# Shaping a minibinder against a Vibrio flagellar brake protein

Our starting design is a 64-residue minibinder with two helices and a looping tail, and it has no reliable docking position on its target, a flagellar brake protein from Vibrio. Every structure and binding effect here, however plausible, is computed rather than measured.

Target: MNSSPAKSKQIKDYLEFGMKLSILIKFGPRDEYTLQSTLIGMKEGQFLLLDLAPKAVEDLITRKTNNVPVVIRGITDTELGDIIAFKSQIITVVSRPTWLMFVKLPYNFETKPIRANKRFKLSLPVEVIHEGESHKAILRDLSSSGCGILFEKPIELAKGMDVTIKPALEHFPETSPICNLVNVRKLNNGLFVGIKFDQEIELVDNLKYEIFEHAIVNR

Starting design: MLTEEELDEKYKDDLEENNDLYQEYLKSEDEEEKEELHEEYMELYQKLRDIYEENGYSFFDKIV

Backbone model:
């Protein structure tokens, strides 16, 4: 058993039973499946034990899962919130006593702190409402104070206008903040707008988790 | 101090080798070969991680 240096980090220090995990299963090139899971347990030196929701079971029951590579991401600390990510492999999926997934303990992992005012890159649907008219668009980034939105069609929006938004985020506030267009950039066949909220939205834990499930975590 | 783009270019071959080692590790069915590939992978991974962190960049974004 090798002793780590005094500043060594061990993955067990970042894992809590009951934490939510996002699992990207890489069946092959352009054949990836993402599922949400809960960490149930760990056997040190061997594996992590994850639950499988019925939807995931339905999608996986016809696939070979043994030894398939995965990328796993999660939120480690509920108050400050660090993102953890690591590569691993599925050992097996079992049906008894319930549907469970065993993955190897990873050899290496990375963490990144989450800050409330940081912009998170996303790619999810958003409905933009201007003067009572609804327009479909793509939410490209989000922070507590604003967001970036891509319209893939020409649209008559200008700097200084106000809109409201309904992103495809379950835990986004039901009452949209007033969204002021502070930056407008014309594209070949669309428009990119930068938005500032009139009041910061509160990034409650459920919303943070939801954002990370959709986010392209980077840099 | 190098930018991330400069690091990506300077260490392009090492990054590719690190990914190749991981892929070979995944494909191998020989436990002794897997152990050797794992050791090579981890050594190069740690080298790269240290380099990026010395320049102020997290290696988090290379976990994909």
């Amino acid at each position: 058993m090798n002793s780590s240096p005094a500043k060594s980090k061990q993955i067990k220090d970042y894992l809590e039973f009951g934490m939510k995990l996002s699992i990207l299963i890489k069946f092959g090139p352009r054949d990836e499946y993402t599922l949400q899971s809960t960490l149930i347990g760990m056997k040190e030196g061997q594996f992590l034990l994850l639950d499988l929701a019925p939807k995931a079971v339905e999608d996986l029951i016809t696939r070979k899962t043994n030894n398939v590579p995965v990328v796993i991401r999660g939120i480690t600390d509920t108050e400050l919130g660090d993102i953890i990510a690591f590569k691993s492999q599925i050992i097996t999926v079992v049906s008894r006593p319930t549907w469970l997934m065993f993955v190897k303990l990873p050899y290496n992992f990375e963490t990144k702190p989450i800050r409330a005012n940081k912009r998170f890159k996303l790619s999810l649907p958003v409905e933009v409402i201007h003067e009572g008219e609804s327009h479909k668009a793509i939410l490209r980034d989000l922070s507590s104070s604003g967001c970036g939105i891509l319209f893939e069609k020409p649209i008559e929006l200008a700097k200084g206008m106000d809109v409201t938004i309904k992103p495809a985020l379950e835990h986004f506030p039901e009452t949209s903040p007033i969204c002021n267009l502070v930056n407008v950039r014309k594209l070949n066949n669309g428009l990119f707008v930068g938005i500032k909220f009139d009041q910061e939205i509160e990034l409650v834990d459920n919303l943070k988790y939801e954002i990370f499930e959709h986010a392209i975590v980077n840099r | 101090m190098l930018t991330e783009e400069e690091l990506d270019e300077k260490y392009k071959d090492d990054l590719e080798e690190n990914n190749d080692l991981y892929q070979e590790y995944l494909k191998s069915e020989d436990e002794e070969e897997k152990e050797e590939l794992h050791e090579e992978y981890m050594e190069l991974y740690q080298k790269l991680r240290d380099i990026y962190e010395e320049n102020g960049y997290s290696f988090f974004d290379k976990i994909v």

Each round mutates the working design, the best binder so far. Residues belong to the binder unless marked as the target's.

## The first helix and the tail

Q: Would Gln23Glu in the first helix and Val64Ile at the tail's tip leave binding unaffected?

A: No, predicted binding rises, and we keep both. The binder now settles into place, with the Ile64 backbone hydrogen-bonding to target Lys26 and Lys87, while Glu23 finds no lasting partner. Backbone bonds need no particular side chain, so these contacts do not tell us which mutation helps.

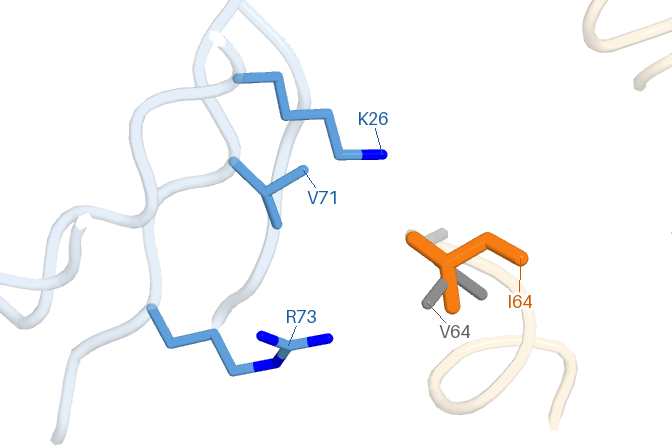
Val64Ile near target Lys26, Val71 and Arg73, with the old side chain gray, the new one orange and target residues blue. The close-ups each come from a single predicted structure, whose polar contacts are dashed; the text counts only contacts that most of the models share.

Q: Which binds more tightly, the working design or a variant with Tyr22Phe, Leu26Val, Asp50Ser and Phe60Ile?

A: The variant, by prediction, so all four stay. In the first helix, Phe22 adds target Ser88 to its contact with Lys87, and Val26 extends from target Pro69 and Gln89 to Asn67 and Val68. In the tail, Ile60 covers the same target stretches as phenylalanine, Ile83 to Ala85 and Glu110 to Lys112. Position 50, in the second helix, remains unengaged. Tyr25 gains a hydrogen bond to target Lys104, while Tyr41 loses one to target Asn108. A snugger first helix may explain the gain.

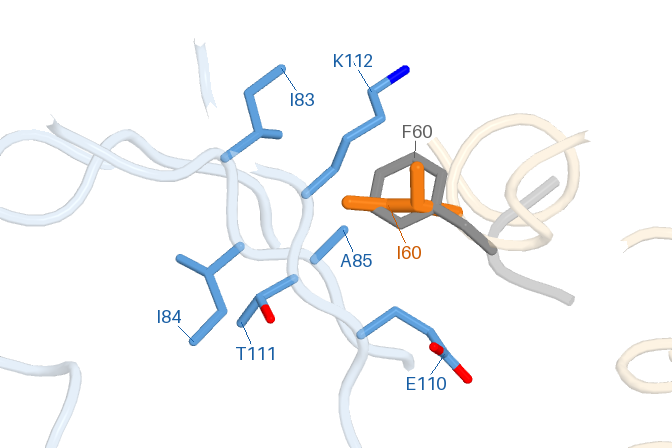
Phe60Ile beside target Ile83 to Ala85 and Glu110 to Lys112.

## The second helix and its neighbours

Q: Is Met42Asn, in the second helix, an improvement or a regression?

A: A predicted improvement, and it carries forward. Methionine simply rests against target Asn108, whereas asparagine hydrogen-bonds to it and lies against target Tyr107. A short amide appears to suit this polar loop, and with only one mutation, the credit is clear.

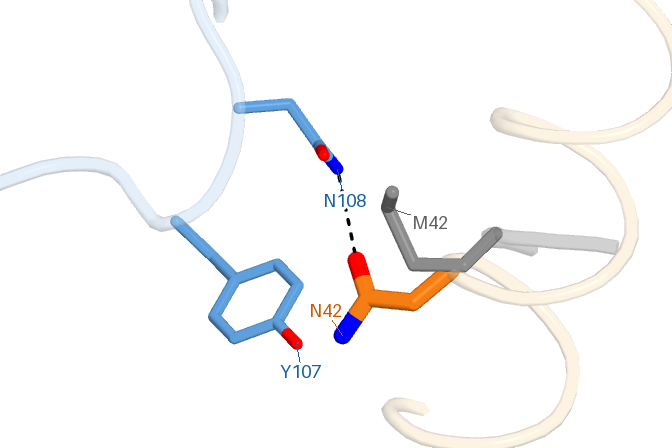
Met42Asn beside target Tyr107 and Asn108.

Q: Do Phe22Glu, Tyr45Asn, Phe59Thr and Ile63Gln together weaken or strengthen binding?

A: They greatly weaken predicted binding, leaving no dependable pose. In the working design, Phe22 covers target Pro69, Lys87 and Ser88, and the second helix's Tyr45 rests on target Asn108 and hydrogen-bonds to Glu110. In the tail, Phe59 meets target Glu110, and Ile63 meets target Ala85 and Phe86. Four polar replacements probably remove too much packing surface.

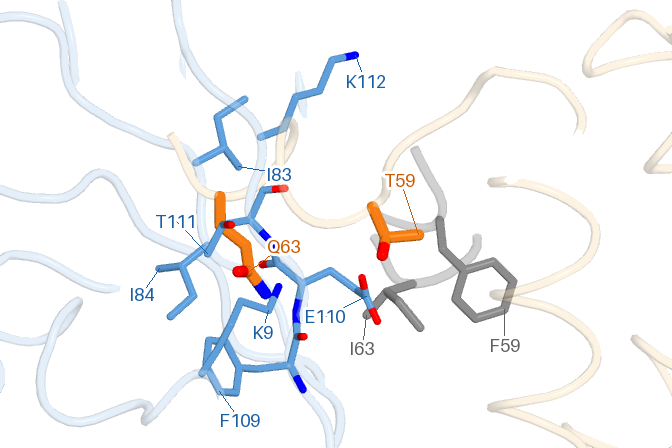
Ile63Gln and Phe59Thr laid onto the earlier pose, near target Ile83, Ile84 and Phe109 to Lys112.

Q: Would Lys62Arg, in the tail, leave binding unaffected?

A: Yes, essentially unaffected in the prediction, so Lys62 stays. Both side chains are positive, and neither holds on to the target.

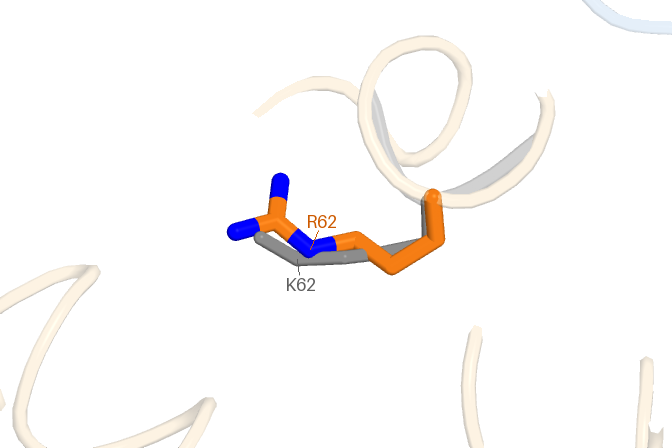
Lys62Arg, with no target residue close enough to draw.

## Along the target's strands

Q: Compare the Asn19Trp and Phe22Gln variant with the working design: which binds more tightly?

A: The working design, by a wide predicted margin. In the first helix, Trp19 trades a hydrogen bond to target Lys87 for packing against target Lys26, Val71 and Lys87. Gln22 keeps target Lys87 and bonds to the Ser88 backbone, but loses Pro69. The new contacts apparently cannot replace the original amide and ring.

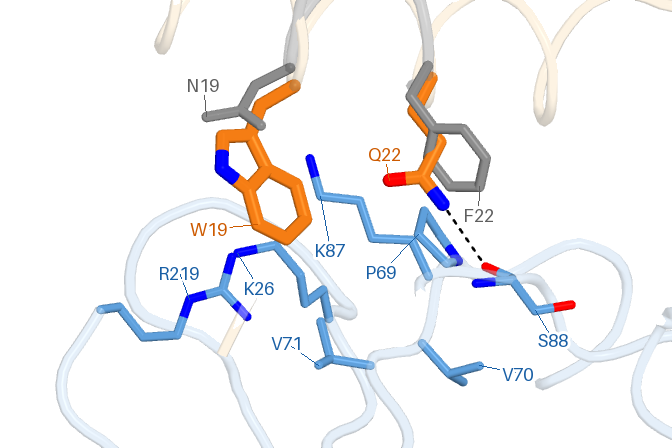
Phe22Gln and Asn19Trp among target Lys26, Pro69, Val71, Lys87 and Ser88.

Q: Is combining Arg49Tyr with Ile63His an improvement or a regression?

A: A large predicted regression, with the binder's placement now uncertain. Tyrosine lacks the charge that lets the second helix's Arg49 form a salt bridge with target Glu110. Histidine is also more polar than the isoleucine lying against target Ala85 and Phe86. Either change could be responsible.

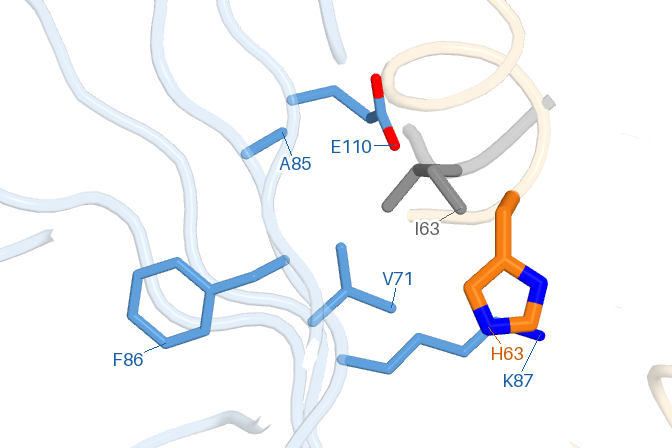
Ile63His laid onto the earlier pose, near target Val71, Ala85, Phe86, Lys87 and Glu110.

Q: Do Phe22Tyr, Val26Leu, Lys27Glu and Ile60Phe weaken or strengthen binding?

A: They sharply weaken it in the model. Three restore starting residues. Tyr22 retains only target Lys87, Leu26 loses target Asn67 and Val68, and Tyr25 loses its bond to target Lys104. Neighbouring position 27 stays out of contact. Although Phe60 adds target Ile84 and Asp61 gains a salt bridge with target Arg219, the poorer fit of the first helix seems to dominate.

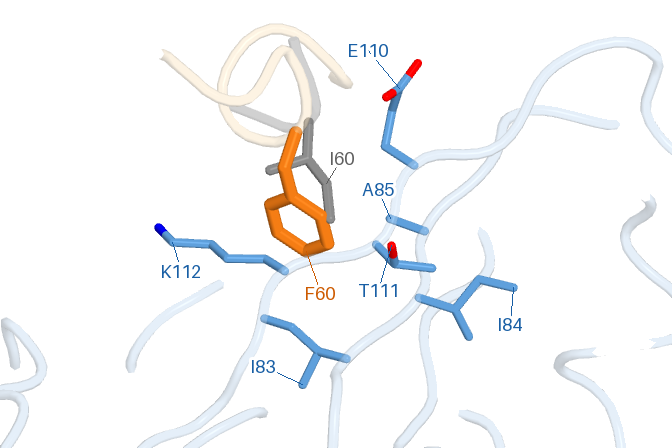
Ile60Phe beside target Ile83 to Ala85 and Glu110 to Lys112.

## Around the rim of the interface

Q: Would Tyr25Met, Tyr45His, Gln46Met and Ser58His leave binding unaffected?

A: No, predicted binding plunges, and no clear pose emerges. Methionine cannot reproduce Tyr25's bond to target Lys104, and the shorter histidine may miss Tyr45's partner, target Glu110. Gln46 in the second helix only grazes target Tyr107 and Asn108, as the tail's Ser58 does target Thr111 and Lys112, so the tyrosines are the likelier losses.

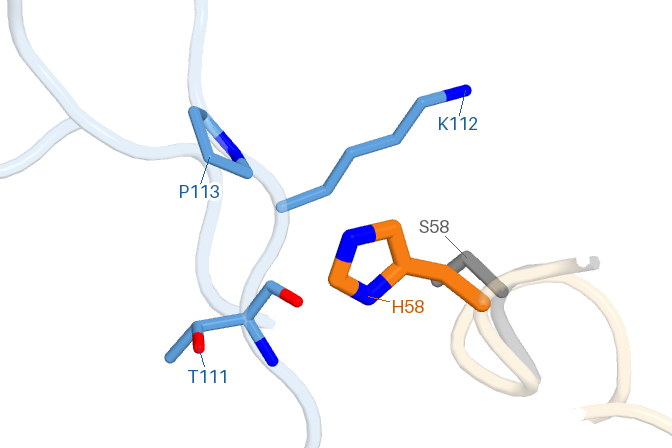
Ser58His laid onto the earlier pose, near target Thr111, Lys112 and Pro113.

Q: Which binds more tightly, the working design or a variant whose tail carries Ser58Glu, Phe59Leu, Ile60Tyr and Ile64Thr?

A: The working design is predicted far tighter, and the variant docks without confidence. The mutations add charge at the edge, remove the ring against target Glu110, enlarge the residue between two target strands, and shrink Ile64, which here rests on target Arg73. The tail probably needs its nonpolar fit.

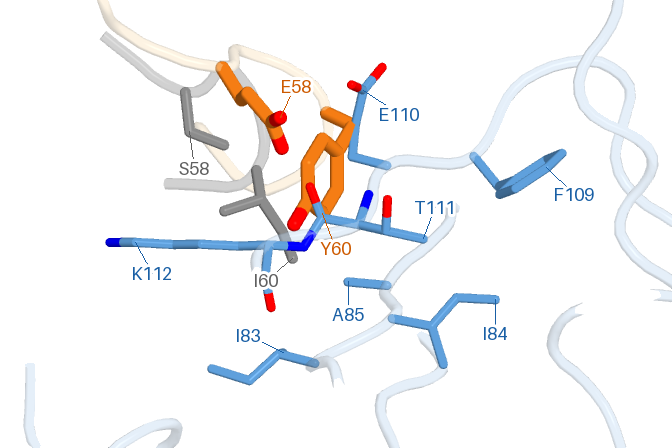
Ile60Tyr and Ser58Glu laid onto the earlier pose, near target Ile83 to Ala85 and Phe109 to Lys112.

Q: Are Glu23Ala, Tyr25Pro, Val26Met and Arg49Tyr together an improvement or a regression?

A: A severe computed regression, without a settled pose. Glu23 only brushes target Lys26 and Pro69, but the other mutations remove the bond to target Lys104, the compact valine by target Pro69 and the salt bridge with target Glu110. Proline, lacking a backbone NH, may also distort the helix.

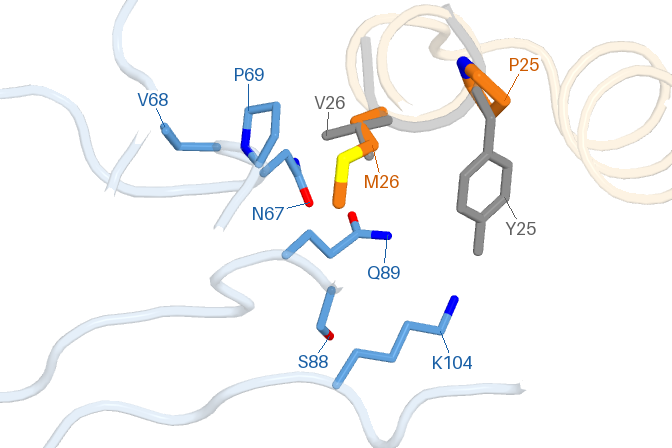
Val26Met and Tyr25Pro laid onto the earlier pose, near target Asn67 to Pro69, Gln89 and Lys104.

Q: Does pairing Tyr25Glu with Val26Tyr weaken or strengthen binding?

A: It is expected to weaken binding greatly. We might imagine Glu25 pairing with target Lys104, but it makes no stable contact. Tyr26, like leucine before it, touches target Pro69 and Gln89 while missing Asn67 and Val68. A larger side chain need not cover more of the target.

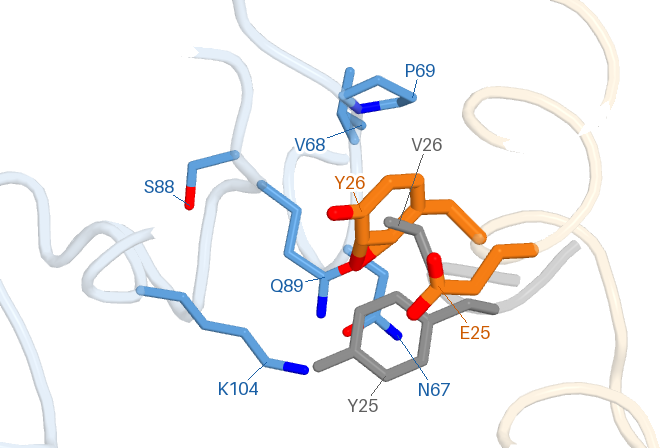
Val26Tyr and Tyr25Glu near target Asn67 to Pro69, Gln89 and Lys104.

## Charges along the helices

Q: Would Lys27Arg and Glu53Ile leave binding unaffected?

A: No, predicted binding rises, and both join the working design. Neither new residue steadily touches the target. However, Glu53 in the second helix sits close to target Glu110, and isoleucine removes that meeting of negative charges. Relieved repulsion is the likely reason, though Arg27 may contribute.

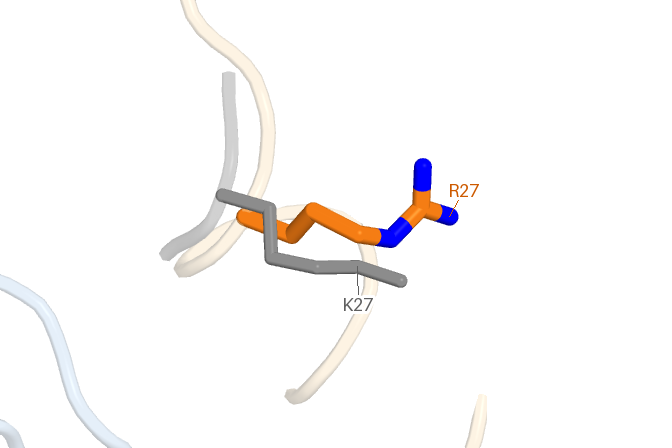
Lys27Arg, with no target residue near enough to show.

Q: Compare the working design with its Tyr41Arg and Arg49Lys variant, both in the second helix: which binds more tightly?

A: The working design, by far, in the prediction. Lys49 preserves the salt bridge with target Glu110, but where Tyr41 skims target Lys87 and Asn108, Arg41 brings positive charge near that lysine. Tyr25 gains target Tyr107, while Asn42 loses it, Gln46 loses a hydrogen bond to target Asn108, and Ile60 leaves target Ile84. Repulsion may be unsettling the interface.

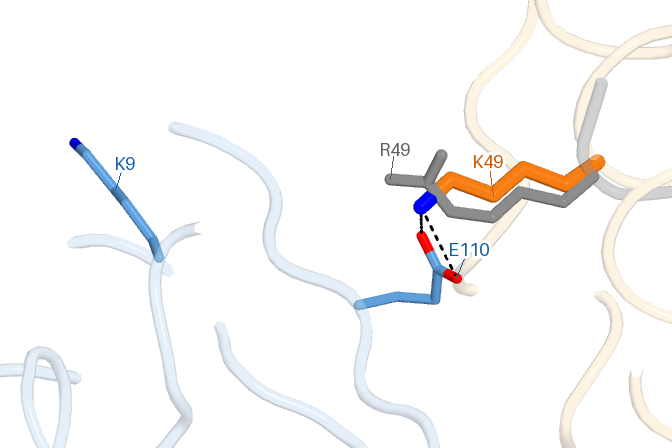
Arg49Lys near target Lys9 and Glu110.

## The aromatic side chains and their surroundings

Q: Is Phe22Thr with Val26Asn an improvement or a regression?

A: A large regression, as modelled. Phe22 packs against target Lys87 and Ser88, whereas threonine scarcely reaches Lys87. Asn26 hydrogen-bonds to target Gln89 and keeps Pro69, but loses Asn67 and Val68. One new bond seems poor compensation for the lost nonpolar packing.

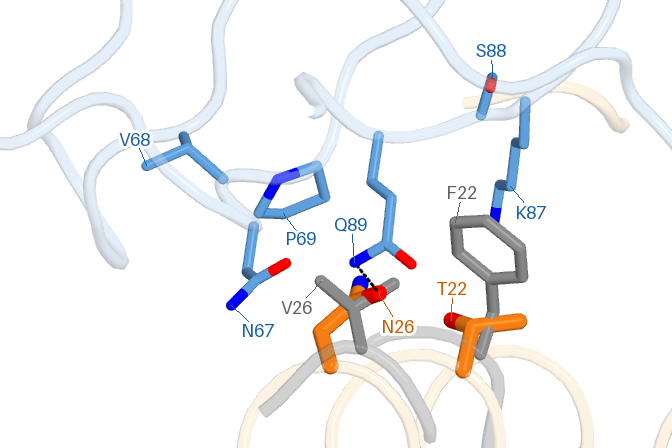
Val26Asn and Phe22Thr beside target Asn67 to Pro69 and Lys87 to Gln89.

Q: Do Asn19Gln, Phe22Asn, Gln46Glu and Ile60Trp weaken or strengthen binding?

A: Predicted binding weakens drastically, and the pose becomes unreliable. The mutations alter the hydrogen-bond partners of target Lys87 and Asn108, remove the ring at position 22, and put tryptophan's bulk where isoleucine fits between strands. We cannot separate their effects.

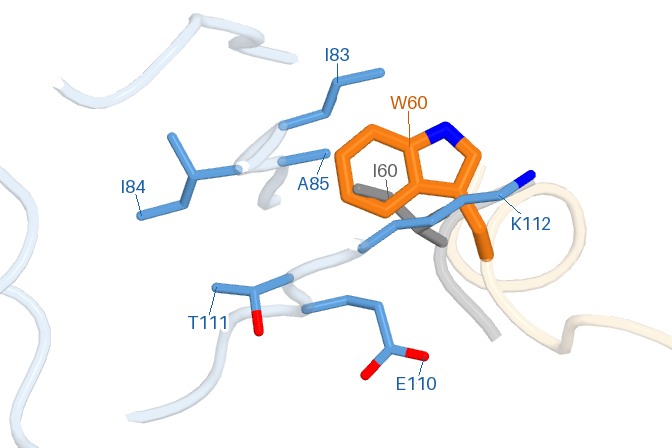
Ile60Trp beside target Ile83 to Ala85 and Glu110 to Lys112.

Q: Would Tyr25Phe and Phe59Val leave binding unaffected?

A: No, computed binding falls steeply. Phe25 lacks the hydroxyl that bonds to target Lys104, and Val59 no longer reaches target Glu110. The binder shifts, and Asn42, Gln46 and Ile63 lose their contacts with target Tyr107, Asn108 and Ala85, respectively. Small deletions can apparently disturb distant contacts.

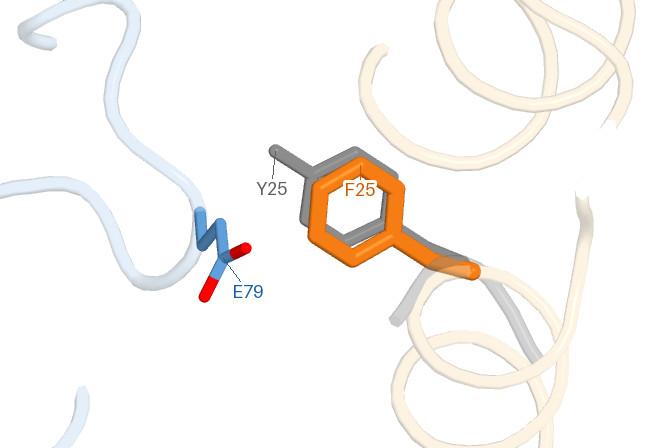
Tyr25Phe with the old binder laid onto the new pose, near target Glu79.

Q: Which binds more tightly, the working design or a variant with Phe22Tyr, Tyr25Ser, His38Tyr and Phe59Asn?

A: The working design, by a large predicted margin. Tyr22 adds a bond to the target's Ser88 backbone, but Ser25 misses target Lys104 and Asn59 hardly touches target Glu110. In the second helix, His38's packing against target Tyr107 becomes a glancing contact, and Asn42 loses that partner. Ile64 gains target Ala85, Phe86 and Glu110, while Ile63 loses target Ala85 and its backbone bond to target Arg73. The losses seem to outweigh the gains.

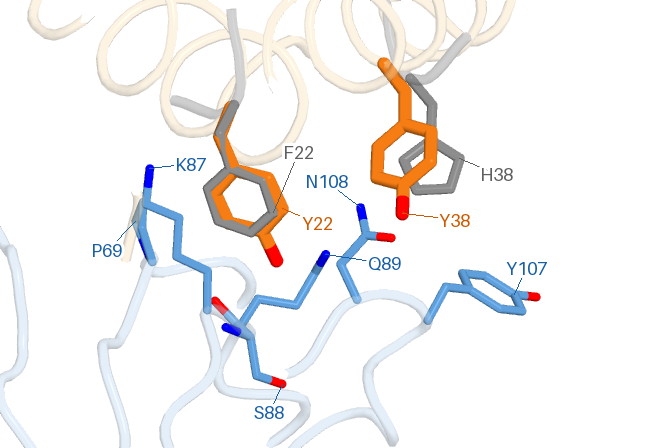
Phe22Tyr and His38Tyr near target Pro69, Lys87 to Gln89, Tyr107 and Asn108.

## What this target wants

The best design is the one that gained Lys27Arg and Glu53Ile. It has a confidently modelled interface and is predicted to bind far better than the start.

Final design: MLTEEELDEKYKDDLEENNDLFEEYVRSEDEEEKEELHEEYNELYQKLRSIYIENGYSFIDKII

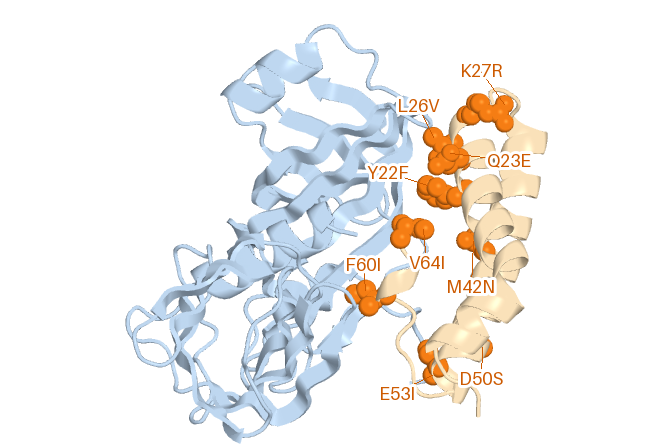
The final complex, with the target pale blue, the binder pale orange and side chains that differ from the start as orange spheres.

Most mutations come in groups, so individual preferences are largely inferred. On the first helix, the predictions favor Phe22 against target Lys87 and Ser88, and a compact, nonpolar Val26 against target Asn67 to Pro69. Asn19 and Tyr25 supply hydrogen bonds to target Lys87 and Lys104.

On the second helix, they favor His38, Asn42 and Gln46 along the target's Tyr107 and Asn108 loop, with the short amide at 42 best supported. Tyr45 and a positive Arg49 engage target Glu110.

In the tail, they favor an aromatic Phe59 beside target Glu110 and branched, nonpolar Ile60 and Ile63 on the target's strands. Asp61 pairs with target Arg219, and the backbone at 63 and 64 bonds to target Arg73, Lys26 and Lys87.

The predictions disfavor small or polar replacements for the contacting rings, extra bulk at 26 and 60, and like charges facing each other, whether negative near target Glu110 or positive near target Lys87.